The target is a DUF4192 family protein from an Actinomycetota bacterium.

Target sequence: MARLDSHPLPEVELEANERILTAAELIDVISTWYRTPLSGSQIVSIAAALTDPELRNELEYELFDSIAGVLTKPDRLRTAAENLRRCAVSLPNNSAAMSYGVLAFCYWNLGDWVLAQIAATKSLALDSSNSPARLTNRLLQQQIDPVTARSQIFTNAA

Starting nanobody, numbered straight through from its first residue: QVQLVESGGGLVQAGGSLRLSCAASGATSSLAAVTWFRQAPGKEREFVAAVLLRSGSTTYLPSVKGRFTISRDNAKNTVYLQMSSLKPEDTAVYYCGGIEGLLQLYGNVYDYWGQGTQVTVSS

This is the structural model for those sequences.
């Protein structure tokens, strides 16, 4: 056999009973505490939304916009991290890298750097180019905390 | 991918005004922020102003606050830097930088750069 038919990290495909989330729906489902596990449909819909740069930016803005001077409260961020963890561990490997990448950044912001490193490592093993995971890994290696990182935005652009 | 092109630079007397433009083309829906930097001869590149494209939130270098205004026109995919009360120390090449994804601001690594536009303020 001369060639393998494979792709790095294919996009998640929606089934007929699944739809594209709006930004508001994505933010709500990620940020809401659930007694029961997320449904398979919710997990796939979140994963699909995270591959869309516009929707991912809306979530990231809501959780991490430090230019506006307000991060979301730690309890909300812990809830978001748990829902992202549930997504990441339930997805096929070829669809989980972004969930792990954003999860790593959540953990870094929360001060749980052991879990941040684990999530970043898993994301990079699945997709070595995952931007949230590469960023989180760099911040951890340089021992930069979230307060310091926010104070340094724009100071030394490369 | 995105291309950024600056325009609007030139020679102006102290106290004067200029408006710089940073026009974006290509896959612009992925941009989270546009930032103006400047570099004077013999100096390091210096942050000037930034705007988040979705929220419109802005921030400024303290020495230009009140004199410069960054704004966006999302319909035209263009970010402007309105410069007023210009001083000789504002003389520099001005660059716009673009970054995908909000999280990448924490890394201070810009995905796209324009080629720059010269601003010269004479006394």
């Amino acid at each position: 056999m001369a060639r393998l038919d494979s792709h790095p990290l294919p996009e998640v495909e929606l089934e007929a009973n699944e739809r594209i989330l709006t930004a508001a729906e994505l933010i709500d489902v990620i940020s809401t505490w659930y007694r029961t596990p997320l449904s398979g449909s919710q997990i796939v819909s979140i994963a699909a939304a995270l591959t869309d740069p516009e929707l991912r930016n809306e979530l990231e803005y809501e959780l991490f916009d430090s230019i506006a001077g307000v991060l979301t409260k730690p309890d909300r961020l812990r809830t978001a991290a748990e829902n992202l963890r549930r997504c990441a561990v339930s997805l096929p490997n070829n669809s989980a890298a972004m969930s792990y990448g954003v999860l790593a950044f959540c953990y870094w912001n929360l001060g749980d750097w052991v879990l941040a490193q684990i999530a970043a490592t898993k994301s990079l093993a699945l997709d070595s180019s995952n931007s949230p995971a590469r960023l989180t890994n760099r911040l951890l290696q340089q021992q930069i905390d979230p307060v310091t990182a926010r104070s340094q935005i724009f100071t030394n652009a490369a | 991918q995105v291309q950024l092109v600056e325009s609007g630079g030139g020679l102006v007397q102290a106290g004067g005004s200029l408006r710089l433009s940073c026009a974006a083309s290509g896959a612009t829906s992925s941009l989270a922020a546009v930032t103006w930097f400047r570099q004077a001869p013999g100096k390091e590149r210096e942050f000037v102003a930034a705007v988040l494209l979705r929220s419109g939130s802005t921030t400024y270098l303290p020495s230009v606050k009140g004199r410069f205004t960054i704004s966006r026109d999302n319909a035209k995919n263009t970010v402007y830097l309105q410069m007023s009360s210009l001083k000789p120390e504002d003389t520099a090449v001005y660059y716009c930088g673009g970054i995908e994804g909000l999280l990448q601001l924490y890394g201070n690594v810009y995905d796209y750069w324009g080629q720059g536009t010269q601003v010269t303020v004479s006394s």

Every structure and every effect on binding described here is computed by a structure prediction model scoring the interface, and none of it is measured in a lab.

### Q to M at position 104

Q: The starting nanobody is the first parent. Its Q104 sits in CDR3, close to a target helix, where it makes only slight contact with the target's S131, P132 and L135. What happens when this polar side chain becomes methionine, which is similar in length but nonpolar?

A: The modelled interaction gets stronger, so M104 is carried forward into the next parent. The methionine now rests firmly against the target's S131 and L135. Elsewhere, the backbone of the binder's S30 gains a hydrogen bond to the target's N57. A likely reason is that a flexible, nonpolar side chain suits the greasy surface around L135 better than an amide does.

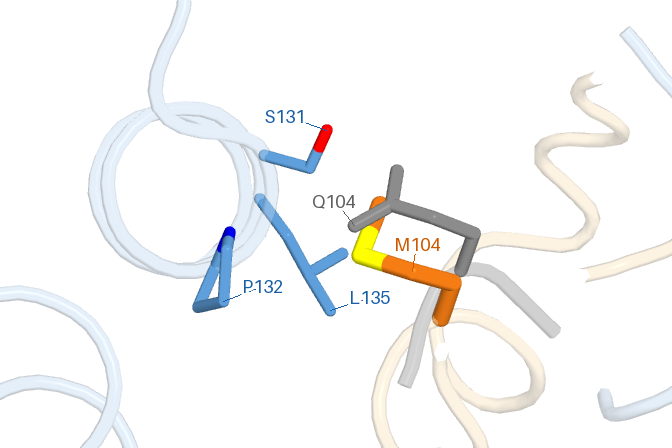
Close-up of Q to M at position 104, with the old side chain in gray, the new one in orange and the target's S131, P132 and L135 in blue. Only one of the repeated predictions is pictured each time, with dashes for its possible hydrogen bonds; the description keeps to bonds found in a majority of the models.

### L to F at position 31

Q: L31 is in CDR1, at the edge of the interface, and only grazes the target's N57. The mutation is L to F at position 31, trading a branched side chain for a larger aromatic ring. Does the ring find more to hold?

A: This design scores below the parent, which stays in place. F31 makes no lasting contact with the target, and the neighboring S29 loses its contact with the target's E54. The bulkier ring may simply fit less well at this edge, though the contacts show only that it gains nothing.

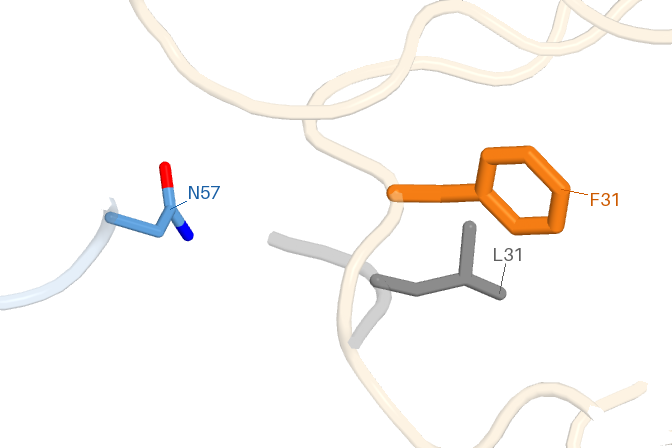
L to F at position 31, shown with the target's N57.

### L to W at position 102

Q: L102 is a central CDR3 residue. Its side chain lies against the target's E60, Y61 and F64, while its backbone hydrogen-bonds to E60. What does the much larger tryptophan do here?

A: Predicted binding is far weaker, and the parent is kept. The model no longer settles on a reliable arrangement of the two proteins, so W102 has no contacts worth interpreting. Size is the probable problem: leucine already fills this spot, and tryptophan's double ring may be too big for it.

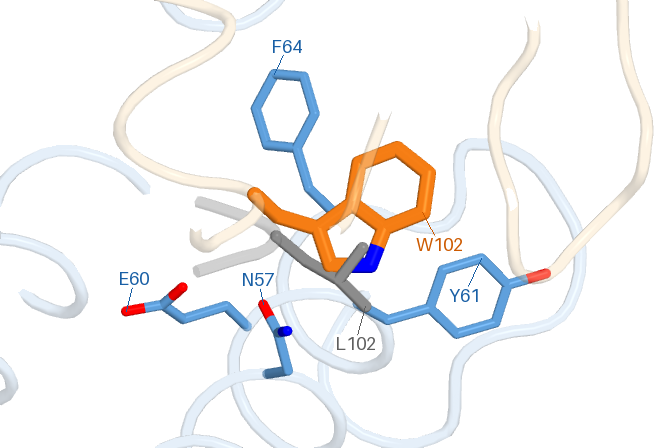
L to W at position 102, shown with the target's N57, E60, Y61 and F64.

### Y to L at position 106

Q: Y106, also in CDR3, reaches into a largely nonpolar area of the target, touching F64, L71, F105, W108, A149, R150 and I153. Can leucine, which is nonpolar but has no ring, take its place?

A: It is a much poorer predicted binder, and Y106 stays in the parent. Once again the model gives no dependable placement, so there are no new contacts to compare. The likely loss is the aromatic ring, which offers a broad face to neighbors such as F105 and W108 that leucine cannot match.

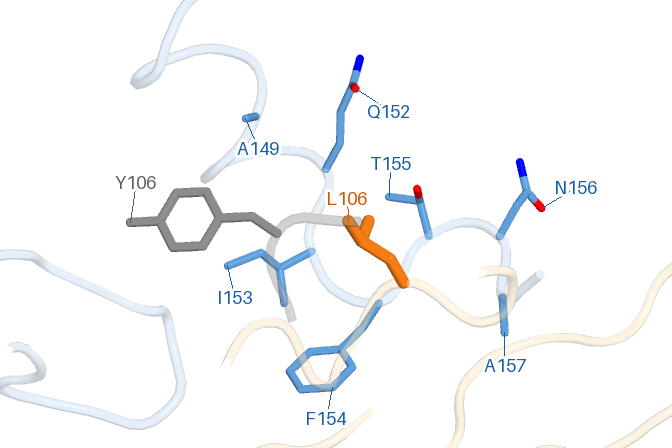
Y to L at position 106, the variant laid onto the earlier design's pose, with the target's A149, Q152, I153, F154, T155, N156 and A157.

### A to I at position 32

Q: A32 is a small CDR1 residue with a faint contact to the target's N57. The mutation is A to I at position 32, which adds a branched, greasy side chain. Is there room for it?

A: The modelled interaction gets much weaker, and the parent is unchanged. The predicted complex loses its definition, leaving nothing certain to say about what I32 touches. The added bulk is a plausible cause, since alanine is small and isoleucine demands considerably more space.

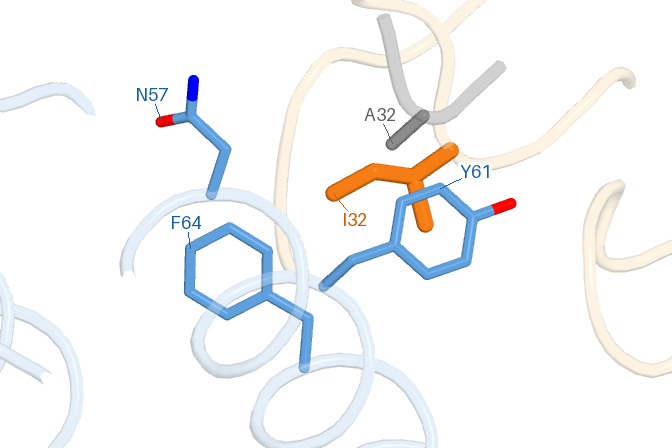
A to I at position 32, shown with the target's N57, Y61 and F64.

### M to K at position 104

Q: In the parent, M104 lies against the target's S131 and L135. Lysine is also long and flexible, but it ends in a positive charge. Does length alone keep the contact?

A: Predicted binding is weaker, so methionine remains. K104 holds no lasting contact, and the whole pose shifts. The binder's L103 moves onto the target's P132 and L135, but S29 loses its contact with E54, and the backbone hydrogen bonds from S30 to N57 and from L102 to E60 disappear. A charged group probably gains little beside L135, which offers it no partner.

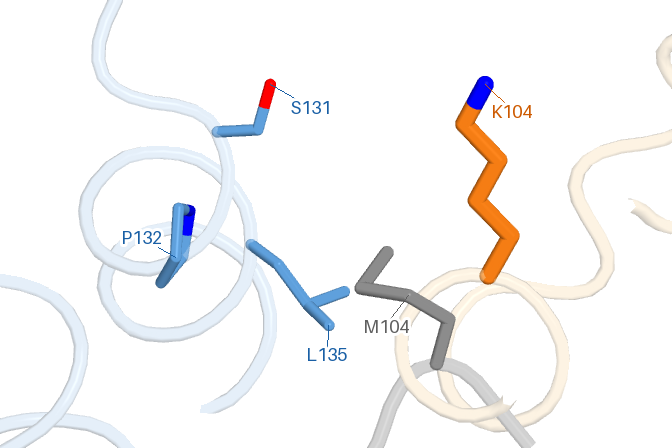
M to K at position 104, shown with the target's S131, P132 and L135.

### G to T at position 107

Q: G107 is a CDR3 glycine that passes close to the target's L135 and R138 with only marginal contact. What follows when threonine gives this position a side chain?

A: This design scores far below the parent, which is retained. No trustworthy binding arrangement emerges, so the new contacts cannot be read. Glycine is both the smallest residue and the most flexible, and threonine gives up both qualities. Either change could be responsible.

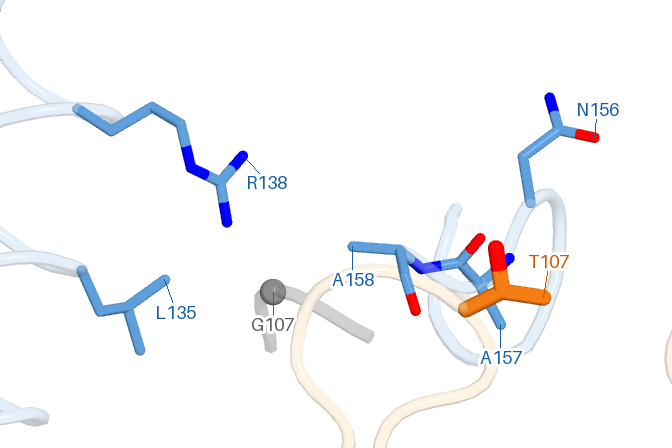
G to T at position 107, the variant laid onto the earlier design's pose, with the target's L135, R138, N156, A157 and A158.

### N to L at position 108

Q: N108 lies in CDR3 near the target's C-terminal loop, and its side chain hydrogen-bonds to the backbone of Q152. The mutation is N to L at position 108, which removes that option and offers a greasy side chain instead. Is the exchange worthwhile?

A: It is a better predicted binder, and L108 joins M104 in the new parent. The leucine settles against the target's F154. The pose also shifts: A27 now touches E54, the backbone of S29 hydrogen-bonds to E54, and S30 meets P53. In return, F37 loses A157 and Y106 loses F64. Nonpolar contact with F154 seems to make up for the lost hydrogen bond, although the wider shift may contribute.

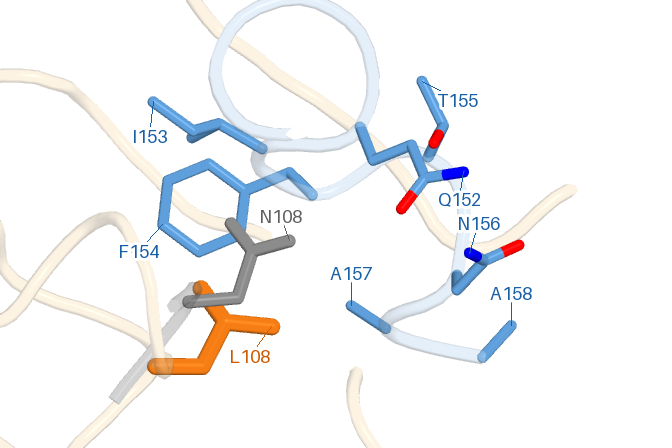
N to L at position 108, shown with the target's Q152, I153, F154, T155, N156, A157 and A158.

### M to Q at position 104

Q: With L108 in place, M104 touches the target's S131, P132 and L135. This mutation puts back the glutamine that the starting nanobody had at position 104. Does the residue matter as much in the new setting?

A: There is a large predicted loss, and M104 stays. Q104 keeps only a weak touch on S131 and L135. In CDR1, A27 lets go of E54, and the backbone of S29 loses its hydrogen bonds to E54 and N57. The polar amide again looks like a poor match for this mostly nonpolar site.

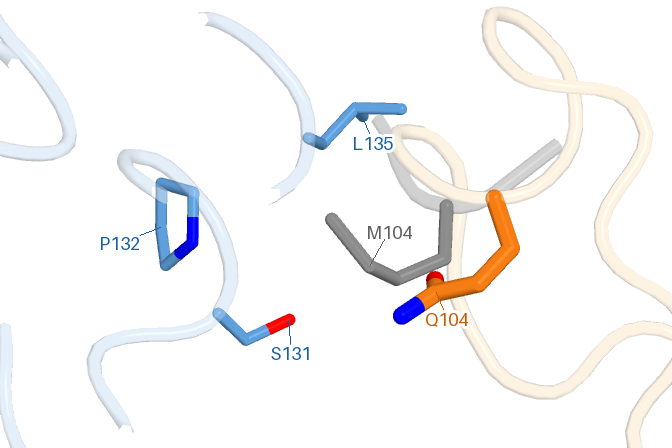
M to Q at position 104, shown with the target's S131, P132 and L135.

### E to L at position 100

Q: E100, near the start of CDR3, forms a salt bridge with the target's R56 and also rests against P53. Can leucine compensate for the lost charge with greasy contact?

A: Predicted binding is weaker, and the parent keeps its glutamate. L100 finds no stable contact. Some are gained elsewhere: S30 meets N57, T59 meets N156, and the side chain of Y106 hydrogen-bonds to the backbone of F64. However, A27 loses E54, and the backbone of S29 loses its hydrogen bonds to E54 and N57. The simplest reading is that leucine cannot pair with the positive charge of R56.

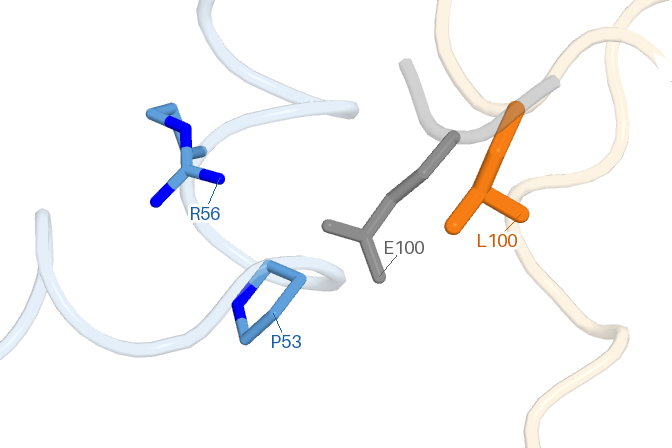
E to L at position 100, shown with the target's P53 and R56.

### S to N at position 29, with L to W at position 105

Q: Two mutations arrive together. S29, in CDR1, contacts the target's E54 and hydrogen-bonds to it through both side chain and backbone, with a further backbone hydrogen bond to N57. L105, in CDR3, sits against F154. How does the pair fare?

A: The modelled interaction gets much weaker, and neither mutation is kept. N29 preserves all the listed contacts of S29, while W105 moves from F154 to I153. L31 and A32 gain backbone hydrogen bonds to N57 and Y61, but S30 loses its own to N57, L52 leaves F154 and Y106 leaves A149. The displaced tryptophan is a possible cause, but the two changes are never separated.

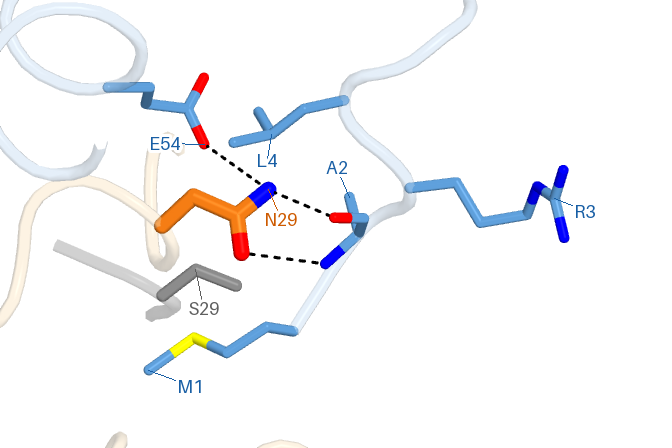
S to N at position 29, shown with the target's M1, A2, R3, L4 and E54.

### M to N at position 104

Q: M104 still touches the target's S131, P132 and L135. Asparagine is shorter and polar, and could hydrogen-bond where methionine cannot. Is that a fair trade?

A: This is a far poorer predicted binder, so the parent stands. N104 does form a hydrogen bond to S131, but its contacts with P132 and L135 are gone. Farther away, E100 loses both P53 and its salt bridge with R56, and S30 loses its backbone hydrogen bond to N57. One polar contact apparently does not replace the nonpolar surface that methionine covers.

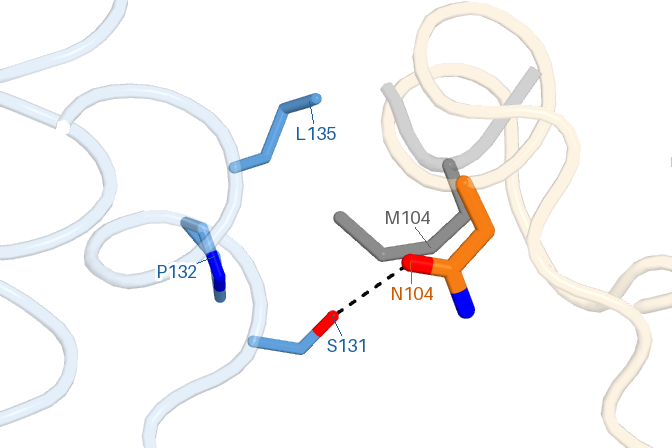
M to N at position 104, shown with the target's S131, P132 and L135.

### R to S at position 54

Q: R54, in CDR2, forms a salt bridge with the target's E58 and lies against Y61. Serine is small and uncharged. Can it hold this corner of the interface?

A: Predicted binding is much weaker, and R54 remains. S54 still reaches E58 with a hydrogen bond, but the pose shifts. L52 gains Y61 and Y106 gains F64, while A27 loses E54 and the backbone of S29 loses its hydrogen bonds to E54 and N57. A neutral hydrogen bond is probably a weak substitute for the charge pairing between arginine and glutamate.

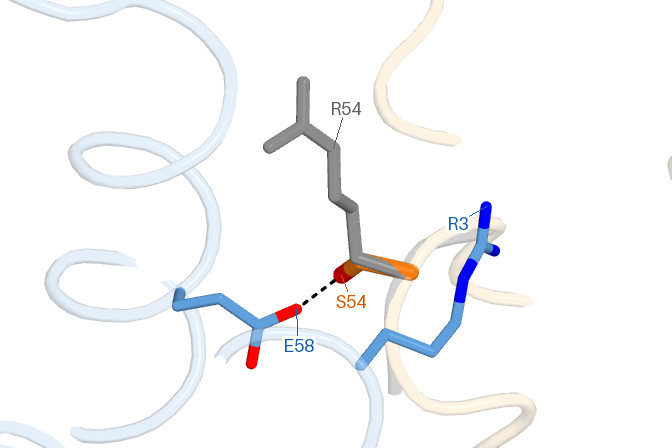
R to S at position 54, the old binder laid onto the new pose, with the target's R3 and E58.

### I to L at position 99, with L to F at position 108

Q: Two CDR3 mutations are made at once. I99 has a slight contact with the target's F154, and L108 rests against that same phenylalanine. Does reshaping both greasy side chains help?

A: The design scores far below the parent, which is unchanged. L99 keeps no lasting contact, and F108 leaves F154 for Q152, I153 and N156. The pose shifts, S55 gains Y61, and the CDR1 contacts of A27 with E54 and of the S29 backbone with E54 and N57 are lost. Poorer fit around F154 is a reasonable guess, but the pair cannot be untangled.

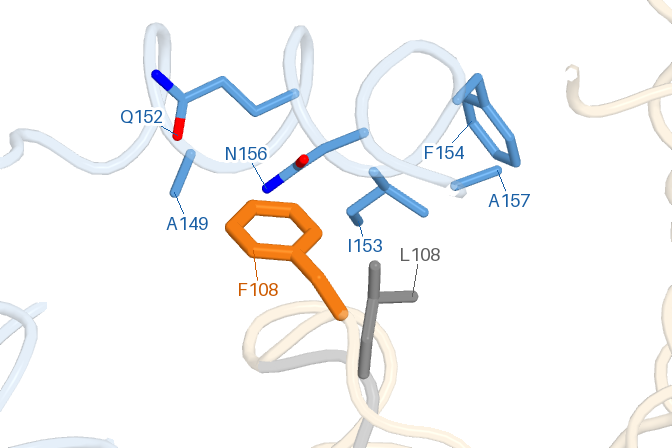
L to F at position 108, shown with the target's A149, Q152, I153, F154, N156 and A157.

### A to Y at position 27, with L to M at position 103

Q: A27, in CDR1, touches the target's E54. L103, in CDR3, nestles among E60, F64, F105 and P132, with a backbone hydrogen bond to E60. What do a large ring at 27 and a more flexible side chain at 103 do together?

A: Predicted binding is essentially level with the parent, and the pair is not carried forward. M103 reproduces every listed contact of L103, while Y27 has no lasting one. L102 gains D65, and the side chain of Y106 hydrogen-bonds to the backbone of F64, but S29 and S30 lose backbone hydrogen bonds to E54 and N57 respectively, and S30 also leaves E54. These gains and losses may roughly cancel.

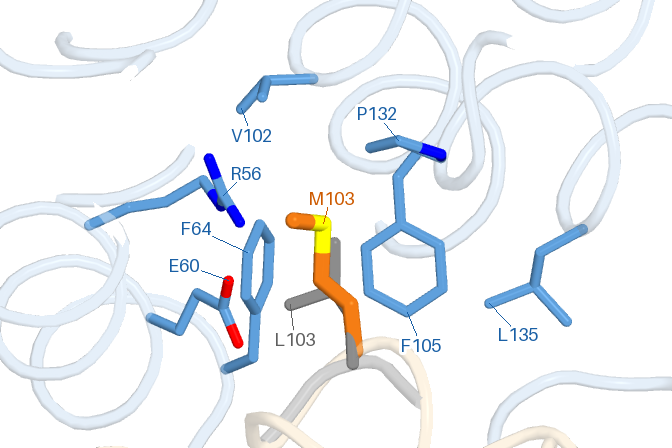
L to M at position 103, shown with the target's R56, E60, F64, V102, F105, P132 and L135.

### S to T at position 29, with T to F at position 59

Q: S29 keeps its hydrogen bonds to the target's E54 and N57, and T59, in CDR2, touches F154. Threonine at 29 retains the hydroxyl and adds a methyl group, while phenylalanine at 59 brings an aromatic ring. Does the pair help?

A: There is a predicted gain, and both mutations enter the new parent. T29 keeps the full set of contacts S29 had, and F59 still sits against F154. Because the listed contacts do not change, they do not explain the improvement. More nonpolar surface beside F154 is one plausible source, but the two mutations are not tested apart.

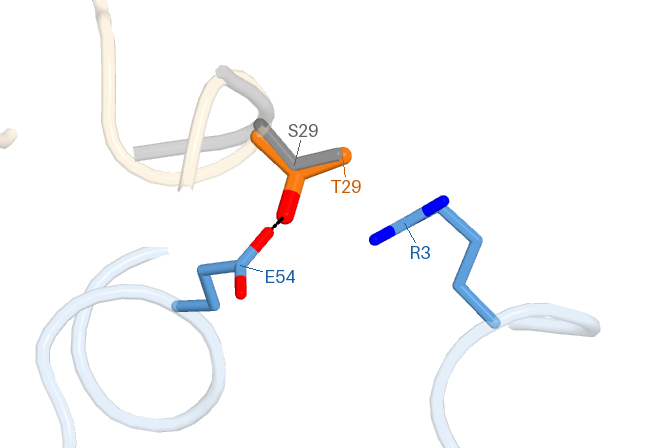
S to T at position 29, shown with the target's R3 and E54.

### R to S at position 54, with Y to F at position 106

Q: R54 again pairs with the target's E58 and touches Y61, while Y106 lies against F105, W108, A149 and R150. Serine removes the charge at 54, and phenylalanine keeps the ring at 106 but drops its hydroxyl. What does the combination do?

A: The modelled interaction gets far weaker, and the parent is kept. The model finds no dependable pose, so neither new residue has readable contacts. Losing the charge opposite E58 is a likely contributor, as R to S alone also brings a large predicted loss in an earlier parent. The effect of Y to F remains unknown.

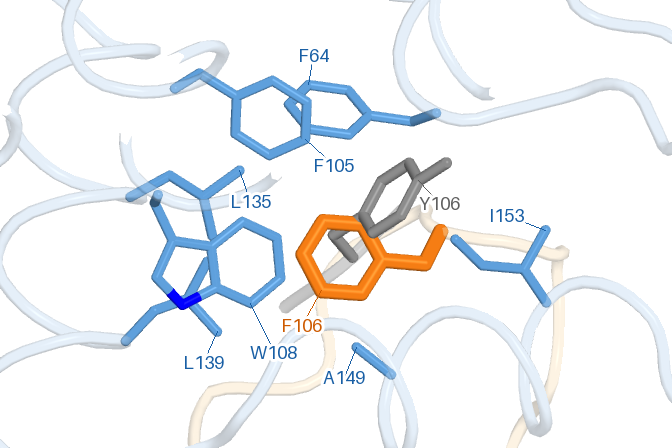
Y to F at position 106, shown with the target's F64, F105, W108, L135, L139, A149 and I153.

### The best design

The overall best is the parent carrying M104, L108, T29 and F59, with a large predicted gain over the starting nanobody.

Final sequence: QVQLVESGGGLVQAGGSLRLSCAASGATTSLAAVTWFRQAPGKEREFVAAVLLRSGSTFYLPSVKGRFTISRDNAKNTVYLQMSSLKPEDTAVYYCGGIEGLLMLYGLVYDYWGQGTQVTVSS

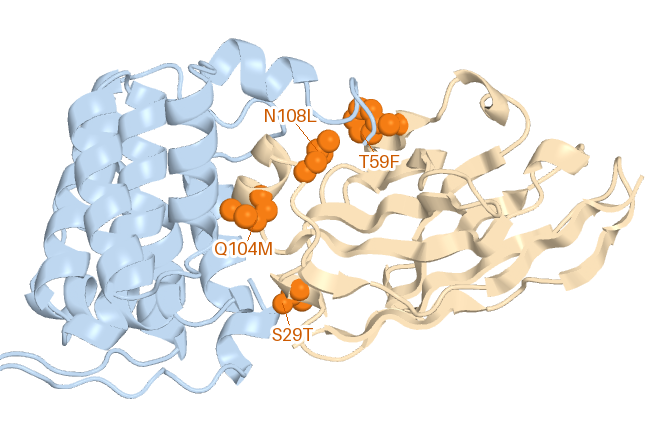
The whole final complex, with the target in pale blue, the binder in pale orange and the side chains that differ from the start as orange spheres.

### What this target wants from a binder

The predictions favor a CDR3 that is mostly greasy, framed by a few well-placed charges. Position 104 gives the clearest lesson: beside the target's S131, P132 and L135, methionine outscores glutamine, lysine and asparagine, so polar or charged side chains are best avoided there. Leucine suits position 102, against E60, Y61 and F64, where tryptophan fares badly. Position 106 favors tyrosine over leucine among the target's F105, W108, A149 and R150; phenylalanine is tried only alongside a harmful change.

Around the target's F154, nonpolar side chains do well. Leucine at 108 beats asparagine, and phenylalanine at 59 belongs to a pair that improves the score. More bulk is not always better, since F108 and W105 each appear in a losing pair, though neither is tested alone.

Charge matters where the target supplies a partner. The predictions favor arginine at 54 opposite E58 and glutamate at 100 opposite R56, and replacing either with a neutral residue costs predicted binding. In CDR1, position 29 wants a small hydroxyl side chain near E54, with threonine favored only as part of a pair.

Finally, some positions with little contact still tolerate change poorly. Keeping alanine at 32, glycine at 107 and leucine at 31 is the safer choice, as the larger residues tried there all lower the predicted score.